The target is a peroxiredoxin from Actinomycetota.

Target sequence: MAIKVGDPAPDFTIPDQHGRPTTLSEVNSPTLIVFFPAAFTPVCQSELAALREADLRGTTVLAISCDSPYALRAFAESEGLPFALLSDFWPHGDVARAYGAFHADRGIAGRLSVLVDGAGVVRARWESPAGQAREVSEYLGAIAVLERA

Starting minibinder: MTAAERVQRYLDYFQRRAEELEDTDPDAAELLREFRESMRRSFEVLYVYEGPSDEEILEYLERMLAALQRIYDRLAGRSGGRYERWEDL

This is the structural model for those sequences.
């Protein structure tokens, strides 16, 4: 079921690319959750590189796919990604399902992004077809609005 | 050999190597199975959703293999006489 603006963000605890547990409710900052289909693909590489270069003004990035942690670590090192890549590998796609981002026919996450404020409330969401990149400028606009609130 | 056939060769290699290591280095075997699954998924996404040329597929294959090899070498290490550079396969 799709989440909507104003909903509490579903909580989760899943490992980052180093195997360290990351719990959404313990992140004490606005958080941009970026689901993506798979590491080592051109669209997600360009999206995550754009996030690497953007000034997100202290917003934590959690990039989530159904890849295993070691594959995500290889990807992050290869692309110089400084933020957390979280593994929704096991139970497969459970976090993506909770957000309405799981594509069961192929076992991957879709391109859903969710901006969560410091109180755990969904403030914005964006979704693109699997072959279309999401735009960082949209995130920056929403982050600026969140800062003024 | 098509780009797809080359990708399949590496998927088969990871599976075969994991089976060879199952009894002697089960952690390395598990790592190779996870790499195989991630490679399979990534190239499925490429083929189904992103429409790359064969040249683009081979470029991403090379980058993925190099990145996975670095992790593998760090975690599993090289055993005397068993080192293989995956790009040479």
């Amino acid at each position: 079921m799709a989440i909507k603006v104003g909903d509490p963000a579903p909580d989760f605890t899943i490992p980052d690319q180093h195997g360290r547990p990351t719990t959404l409710s313990e992140v004490n900052s606005p958080t941009l959750i970026v689901f993506f289909p798979a590491a080592f693909t051109p669209v997600c590489q360009s999206e995550l590189a754009a996030l690497r270069e953007a000034d997100l003004r202290g917003t934590t990035v959690l990039a989530i796919s159904c890849d295993s942690p070691y594959a995500l670590r290889a990807f992050a090192e290869s692309e110089g990604l400084p933020f957390a890549l979280l593994s929704d590998f096991w139970p497969h796609g459970d976090v993506a399902r909770a957000y309405g981002a799981f594509h069961a026919d192929r076992g991957i996450a879709g391109r859903l992004s969710v901006l969560v404020d410091g109180a755990g409330v969904v403030r914005a969401r964006w979704e693109s077809p699997a072959g279309q990149a999401r735009e960082v400028s949209e995130y920056l606009g929403a982050i600026a609005v969140l800062e003024r609130a | 050999m098509t780009a797809a056939e080359r990708v399949q060769r590496y998927l088969d290699y990871f599976q075969r190597r994991a089976e060879e290591l199952e009894d002697t280095d089960p952690d390395a075997a598990e790592l190779l199975r996870e790499f195989r699954e991630s490679m399979r998924r990534s190239f499925e996404v490429l083929y189904v959703y992103e429409g790359p040329s064969d040249e683009e597929i081979l470029e991403y294959l090379e980058r993925m293999l190099a990145a996975l090899q670095r992790i593998y070498d760090r975690l599993a290490g090289r055993s005397g006489g068993r080192y293989e550079r995956w790009e040479d396969l």

Every structure and every effect on binding described here comes from computation, not experiment.

What happens when the binder has alanine in place of Ser42 and glutamine in place of Met64? Ser42 hydrogen-bonds to the backbone of the target's Ala39, and Met64 lies against its Phe40. The modelled interface deteriorates sharply. No reliable binding position emerges, perhaps because a hydrogen bond and a greasy contact are disturbed together.

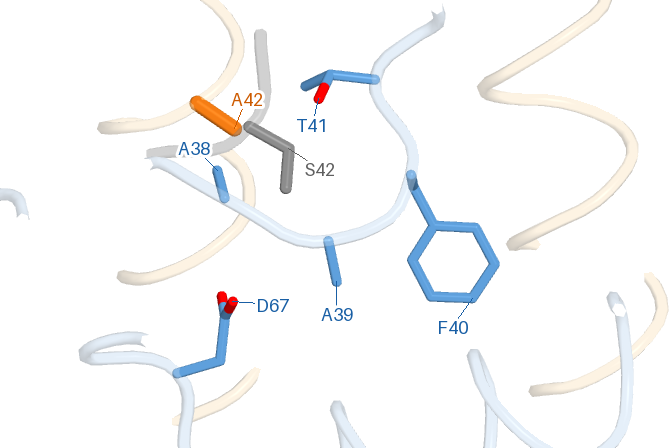
Alanine in place of Ser42, laid onto the earlier pose near Ala39 and Phe40, with the old side chain gray, the new one orange and target residues blue. These views use one predicted model apiece and draw its polar contacts as dashes; the text goes by what most predictions agree on, which may be fewer bonds.

How does the binder fare with aspartate in place of Tyr49 and alanine in place of Glu59? Tyr49 touches the target's Arg106 and Ala130; Glu59 has no lasting contact. This is a better predicted binder and becomes the running best. Asp49 keeps the Ala130 contact and forms a salt bridge with Arg106, a plausible but unisolated source of the gain.

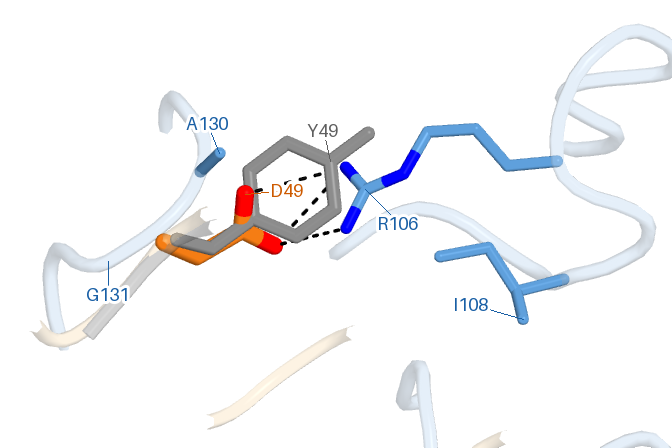
Aspartate in place of Tyr49, near the target's Arg106 and Ala130.

What about arginine in place of Glu34 and methionine in place of Ile71? Glu34 meets the target's Ser68 and Phe89, and Ile71 its Tyr70, Arg73 and Ala74. The modelled interaction gets much weaker. With no dependable placement of the binder, neither the reversed charge nor the more flexible chain can be singled out.

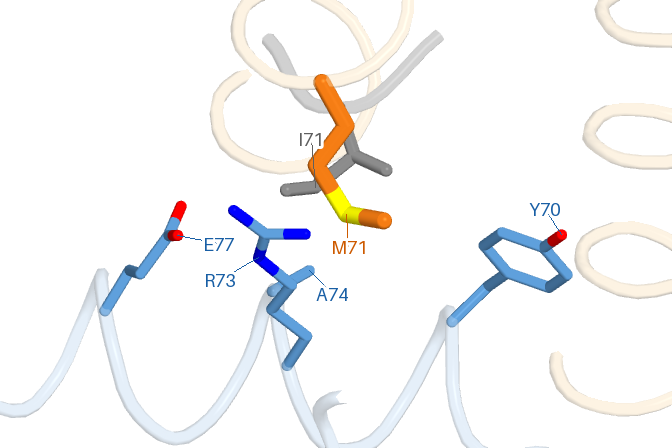
Methionine in place of Ile71, near the target's Tyr70, Arg73 and Ala74.

What comes of leucine in place of Glu37 and arginine in place of Glu50? Glu37 grazes the target's Phe89, while Glu50 touches its Pro42, hydrogen-bonds to its Val43 backbone and pairs with its Arg111. The pair is expected to hurt badly. Leu37 rests on Phe89, but Arg50 retains only Pro42, and the binder's Glu44 and Asp49 lose their salt bridges to Arg106. Asp49 turns to Arg111, suggesting that the added positive charge upsets the pairing.

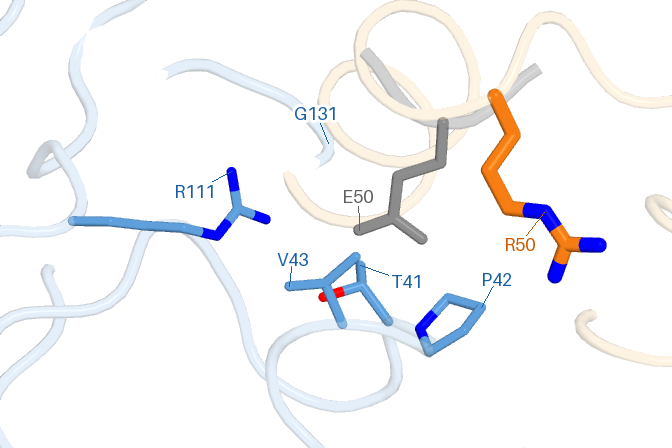
Arginine in place of Glu50, near the target's Pro42, Val43 and Arg111.

What do tyrosine in place of Glu44 and leucine in place of Ile71 do? Glu44 forms a salt bridge with the target's Arg106, and Ile71 contacts its Tyr70, Arg73 and Ala74. The result is a far poorer predicted binder. Tyr44 touches Arg106 without offsetting its charge, which may be the cost, though Leu71 could fit less well despite keeping the same neighbors.

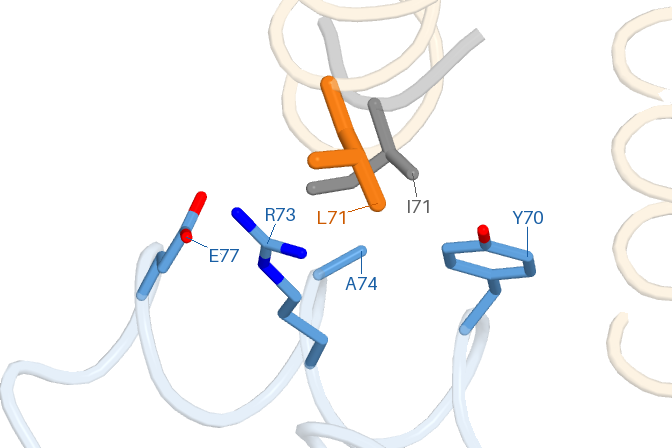
Leucine in place of Ile71, near the target's Tyr70, Arg73 and Ala74.

How about valine in place of Ile71 and glutamate in place of Leu75? Both old residues touch the target's Tyr70, and Ile71 also reaches its Arg73 and Ala74. The modelled interface improves, and both edits are carried forward. Val71 releases Arg73, which forms a salt bridge with Glu75, while both still touch Tyr70. Adding a charge pair while preserving the packing probably helps.

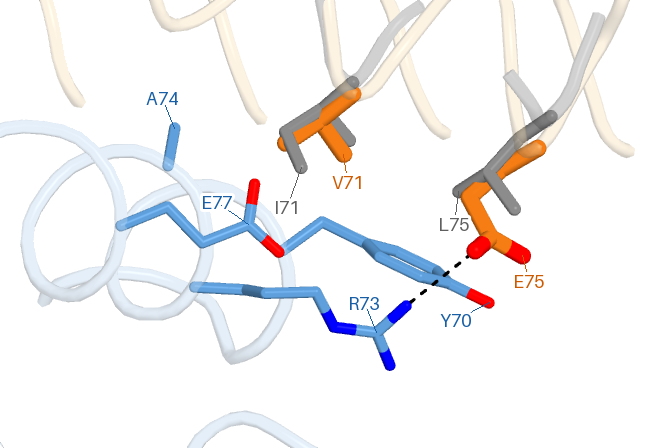
Valine in place of Ile71 and glutamate in place of Leu75, near the target's Tyr70 and Arg73.

What follows from alanine in place of Val7 and leucine in place of Pro52? Neither old residue touches the target consistently. The modelled interaction gets stronger, making this the running best. Ala7 stays out of contact, but Leu52 reaches from a binder loop to the target's Pro42, likely extending the nonpolar contact.

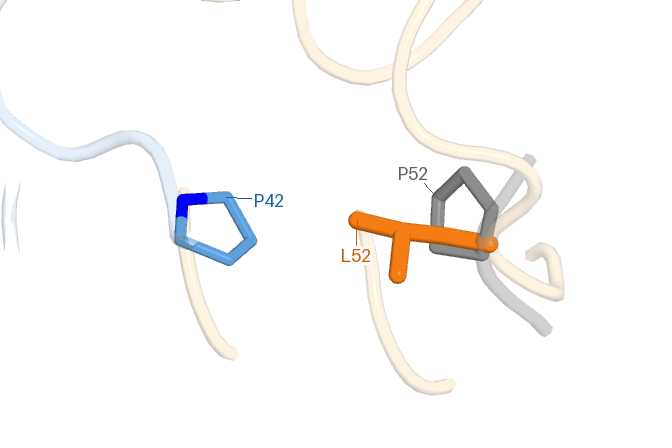
Leucine in place of Pro52, near the target's Pro42.

What is the effect of isoleucine in place of Leu31 and leucine in place of Asp49? Leu31 leans on the target's Tyr70; Asp49 pairs with its Arg106 and touches its Ala130. Predicted binding hardly changes, so the running best stands. Ile31 keeps Tyr70 and Leu49 lies along Arg106, suggesting that this salt bridge is dispensable.

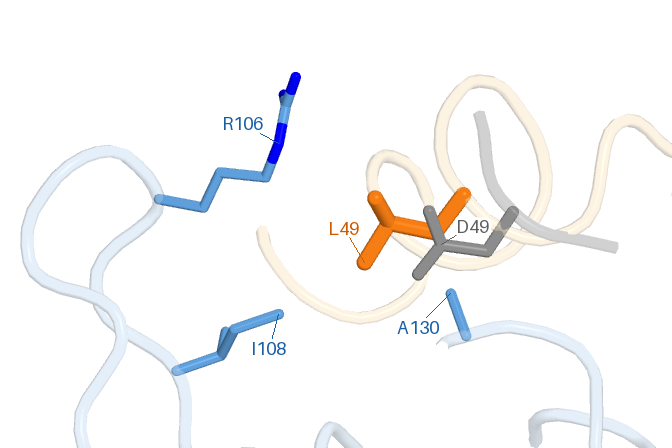
Leucine in place of Asp49, near the target's Arg106 and Ala130.

And glutamine in place of Glu34, with asparagine in place of Ser38? Glu34 contacts the target's Ser68 and Phe89, and Ser38 hydrogen-bonds to its Asp67 and Ser68 backbone. The modelled interface holds level, and neither edit is kept. Gln34 has the same neighbors and Asn38 still bonds to Ser68, so similar polar groups seem to suffice.

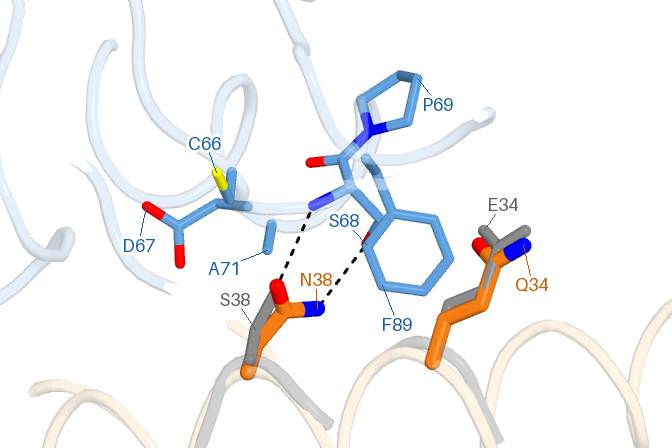
Asparagine in place of Ser38 and glutamine in place of Glu34, near the target's Asp67, Ser68 and Phe89.

How does a design with isoleucine in place of Leu31 and glutamine in place of Arg41 compare? Leu31 touches the target's Tyr70; Arg41 lies against its Ile108 and hydrogen-bonds to its His92 and Gly107 backbone. It is about as good a predicted binder and is set aside. Tyr70 and Ile108 remain in contact, and Gln41 bonds to the target's Cys66 backbone, possibly compensating.

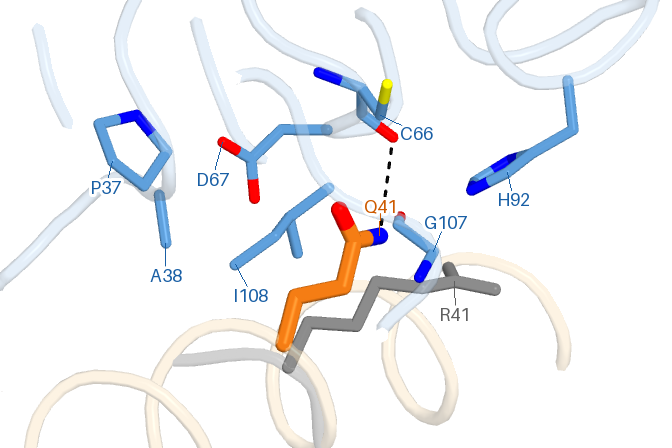
Glutamine in place of Arg41, near the target's Cys66, His92 and Ile108.

What do alanine in place of Ser42 and glutamine in place of Met64 do to the current running best? As before, Ser42 bonds to the target's Ala39 backbone and Met64 touches its Phe40. This time the modelled interaction is essentially unchanged, and the edits are dropped. Ala42 only brushes the target, while Gln64 keeps Phe40. Contacts gained in the meantime may cushion the loss.

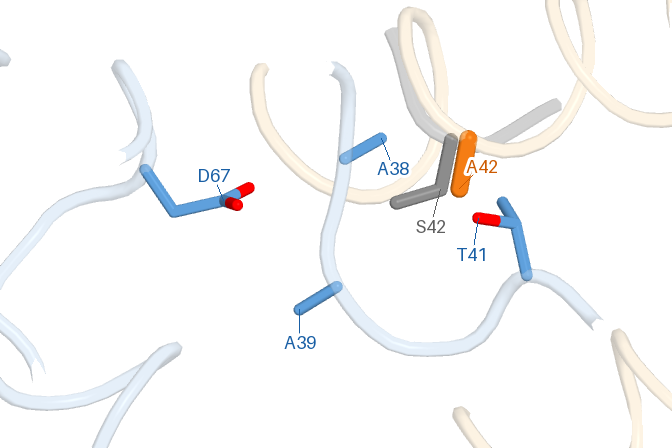
Alanine in place of Ser42, near the target's Ala38, Ala39 and Thr41.

What happens with phenylalanine in place of Leu46 and valine in place of Leu68? Leu46 sits on the target's Thr41 and Pro42, and Leu68 on its Ala71. The modelled interface deteriorates. Phe46 adds the target's Phe40, Val68 shifts to its Phe40 and Ala74, and the binder's Phe35 loses Tyr70. The redistributed bulk may unsettle the fit.

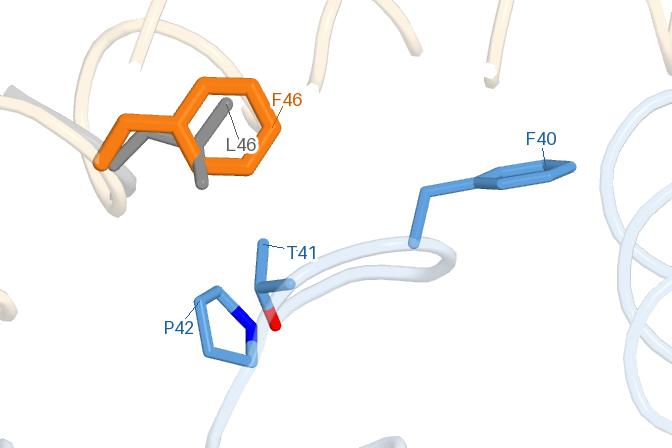
Phenylalanine in place of Leu46, near the target's Phe40, Thr41 and Pro42.

What of tryptophan in place of Leu31 and tyrosine in place of Ser38? Leu31 meets the target's Tyr70, and Ser38 bonds to its Asp67 and Ser68. These edits are expected to hurt greatly. Trp31 keeps Tyr70, but Tyr38 gives up both bonds and takes over the target's Ala39 backbone from the binder's Ser42. The rings are probably too bulky.

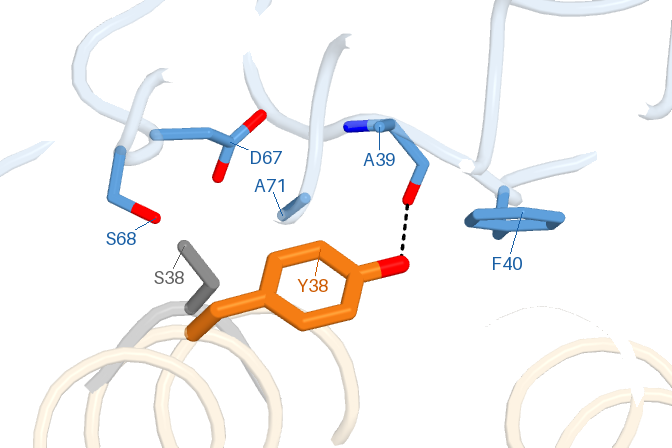
Tyrosine in place of Ser38, near the target's Ala39, Asp67 and Ser68.

Where do lysine in place of Glu37 and valine in place of Ala67 lead? Glu37 touches the target's Phe89, and Ala67 its Phe40 and Ala74. The design is a much poorer predicted binder. Those contacts persist and Val67 adds the target's Ser78, but the binder's Ser38 loses its bond to Ser68. Crowding or the charge reversal could be responsible.

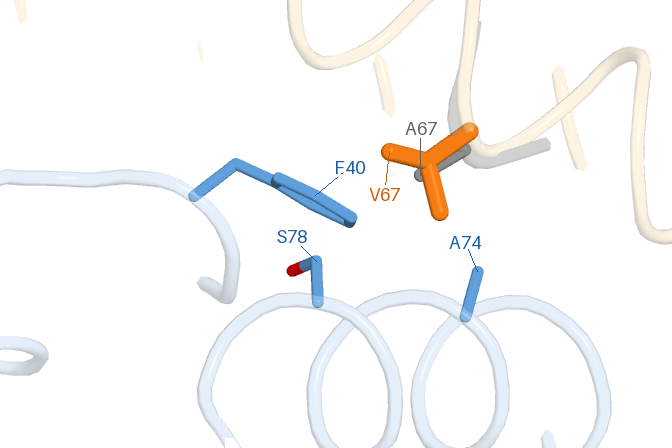
Valine in place of Ala67, near the target's Phe40, Ala74 and Ser78.

What about isoleucine in place of Val71 and tyrosine in place of Arg74? Val71 touches the target's Tyr70 and Ala74; Arg74 pairs with its Glu77 but sits near its positive Arg73. Predicted binding stays much the same, and the running best remains. Ile71 regains Arg73 and Tyr74 makes no lasting contact, so losing an attraction and a repulsion may balance out.

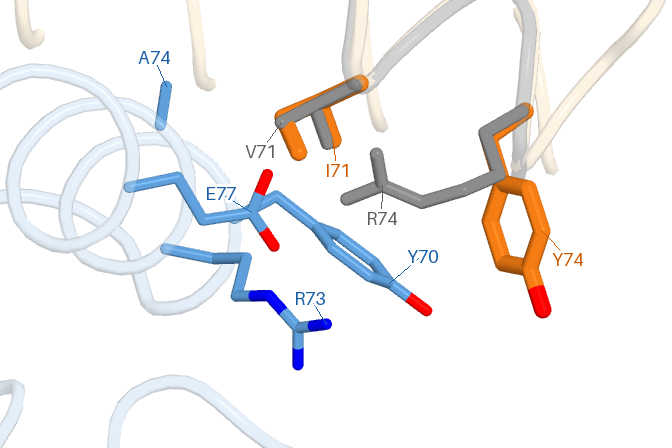
Isoleucine in place of Val71 and tyrosine in place of Arg74, near the target's Arg73 and Glu77.

How do glutamine in place of Phe35 and tryptophan in place of Ala67 fare? Phe35 covers the target's Tyr70 and Ala71, and Ala67 meets its Phe40 and Ala74. The modelled interaction gets far weaker. Gln35 scarcely reaches the target, while Trp67 spreads onto its Glu77 and Ser78. Lost aromatic packing and excess bulk are both plausible causes.

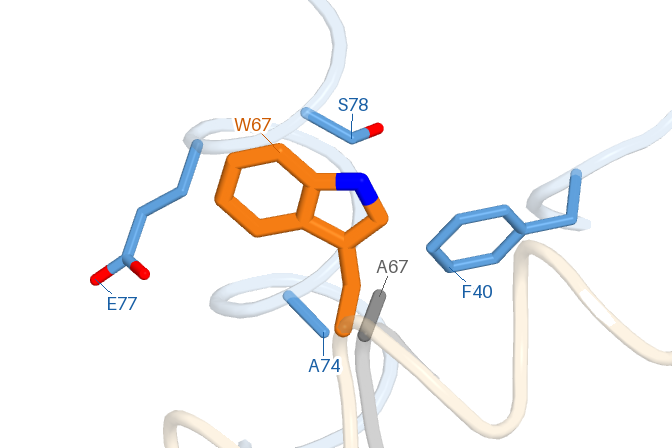
Tryptophan in place of Ala67, near the target's Phe40, Ala74, Glu77 and Ser78.

What results from methionine in place of Arg41 and methionine in place of Leu68? Arg41 engages the target's His92, Gly107 and Ile108, and Leu68 its Ala71. The modelled interface is no better or worse, and neither edit stays. Met41 nestles among the target's Cys66, Asp67, His92 and Ile108, apparently trading hydrogen bonds for packing, while Met68 only skims its Ala74.

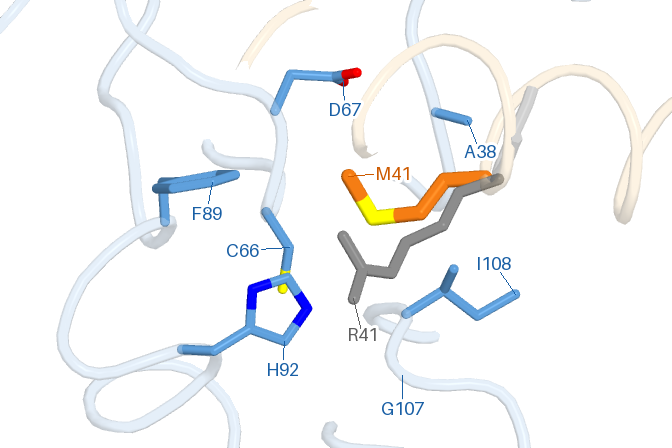
Methionine in place of Arg41, near the target's Cys66, Asp67, His92 and Ile108.

Which design is best overall? It carries Ala7, Asp49, Leu52, Ala59, Val71 and Glu75, and is a far better predicted binder than the start, with a confidently modelled interface.

Final sequence: MTAAERAQRYLDYFQRRAEELEDTDPDAAELLREFRESMRRSFEVLYVDEGLSDEEILAYLERMLAALQRVYDREAGRSGGRYERWEDL

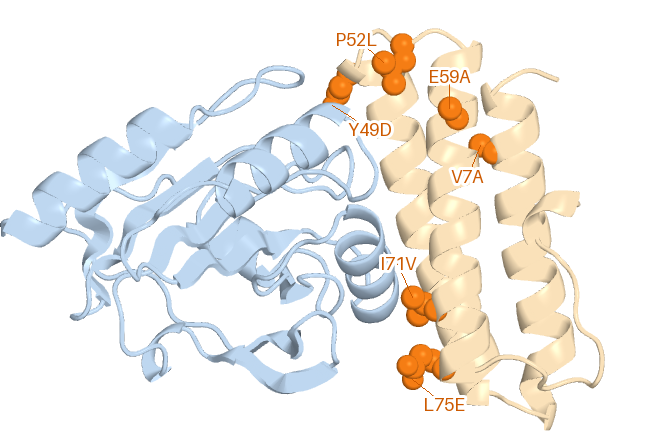
The final complex, with the target pale blue, the binder pale orange and side chains that differ from the start as orange spheres.

What does this target want from a binder? The predictions favor nonpolar cover for its Phe40, Pro42 and Tyr70, supplied by the binder's Leu31, Phe35, Leu46, Leu52, Tyr60, Ala67 and Val71. They also favor acids facing its Arg106, Arg111 and Arg73, at binder positions 44, 50 and 75. Binder position 38 appears to suit a small polar residue, 67 alanine, and 71 valine or isoleucine, while 41 and 49 accept polar or nonpolar side chains.

The predictions argue against large rings at binder positions 31, 38 and 46, extra bulk at 67, and positive charge in place of the glutamates at 34, 37 and 50. Because all edits come in pairs, each single-position preference remains an inference.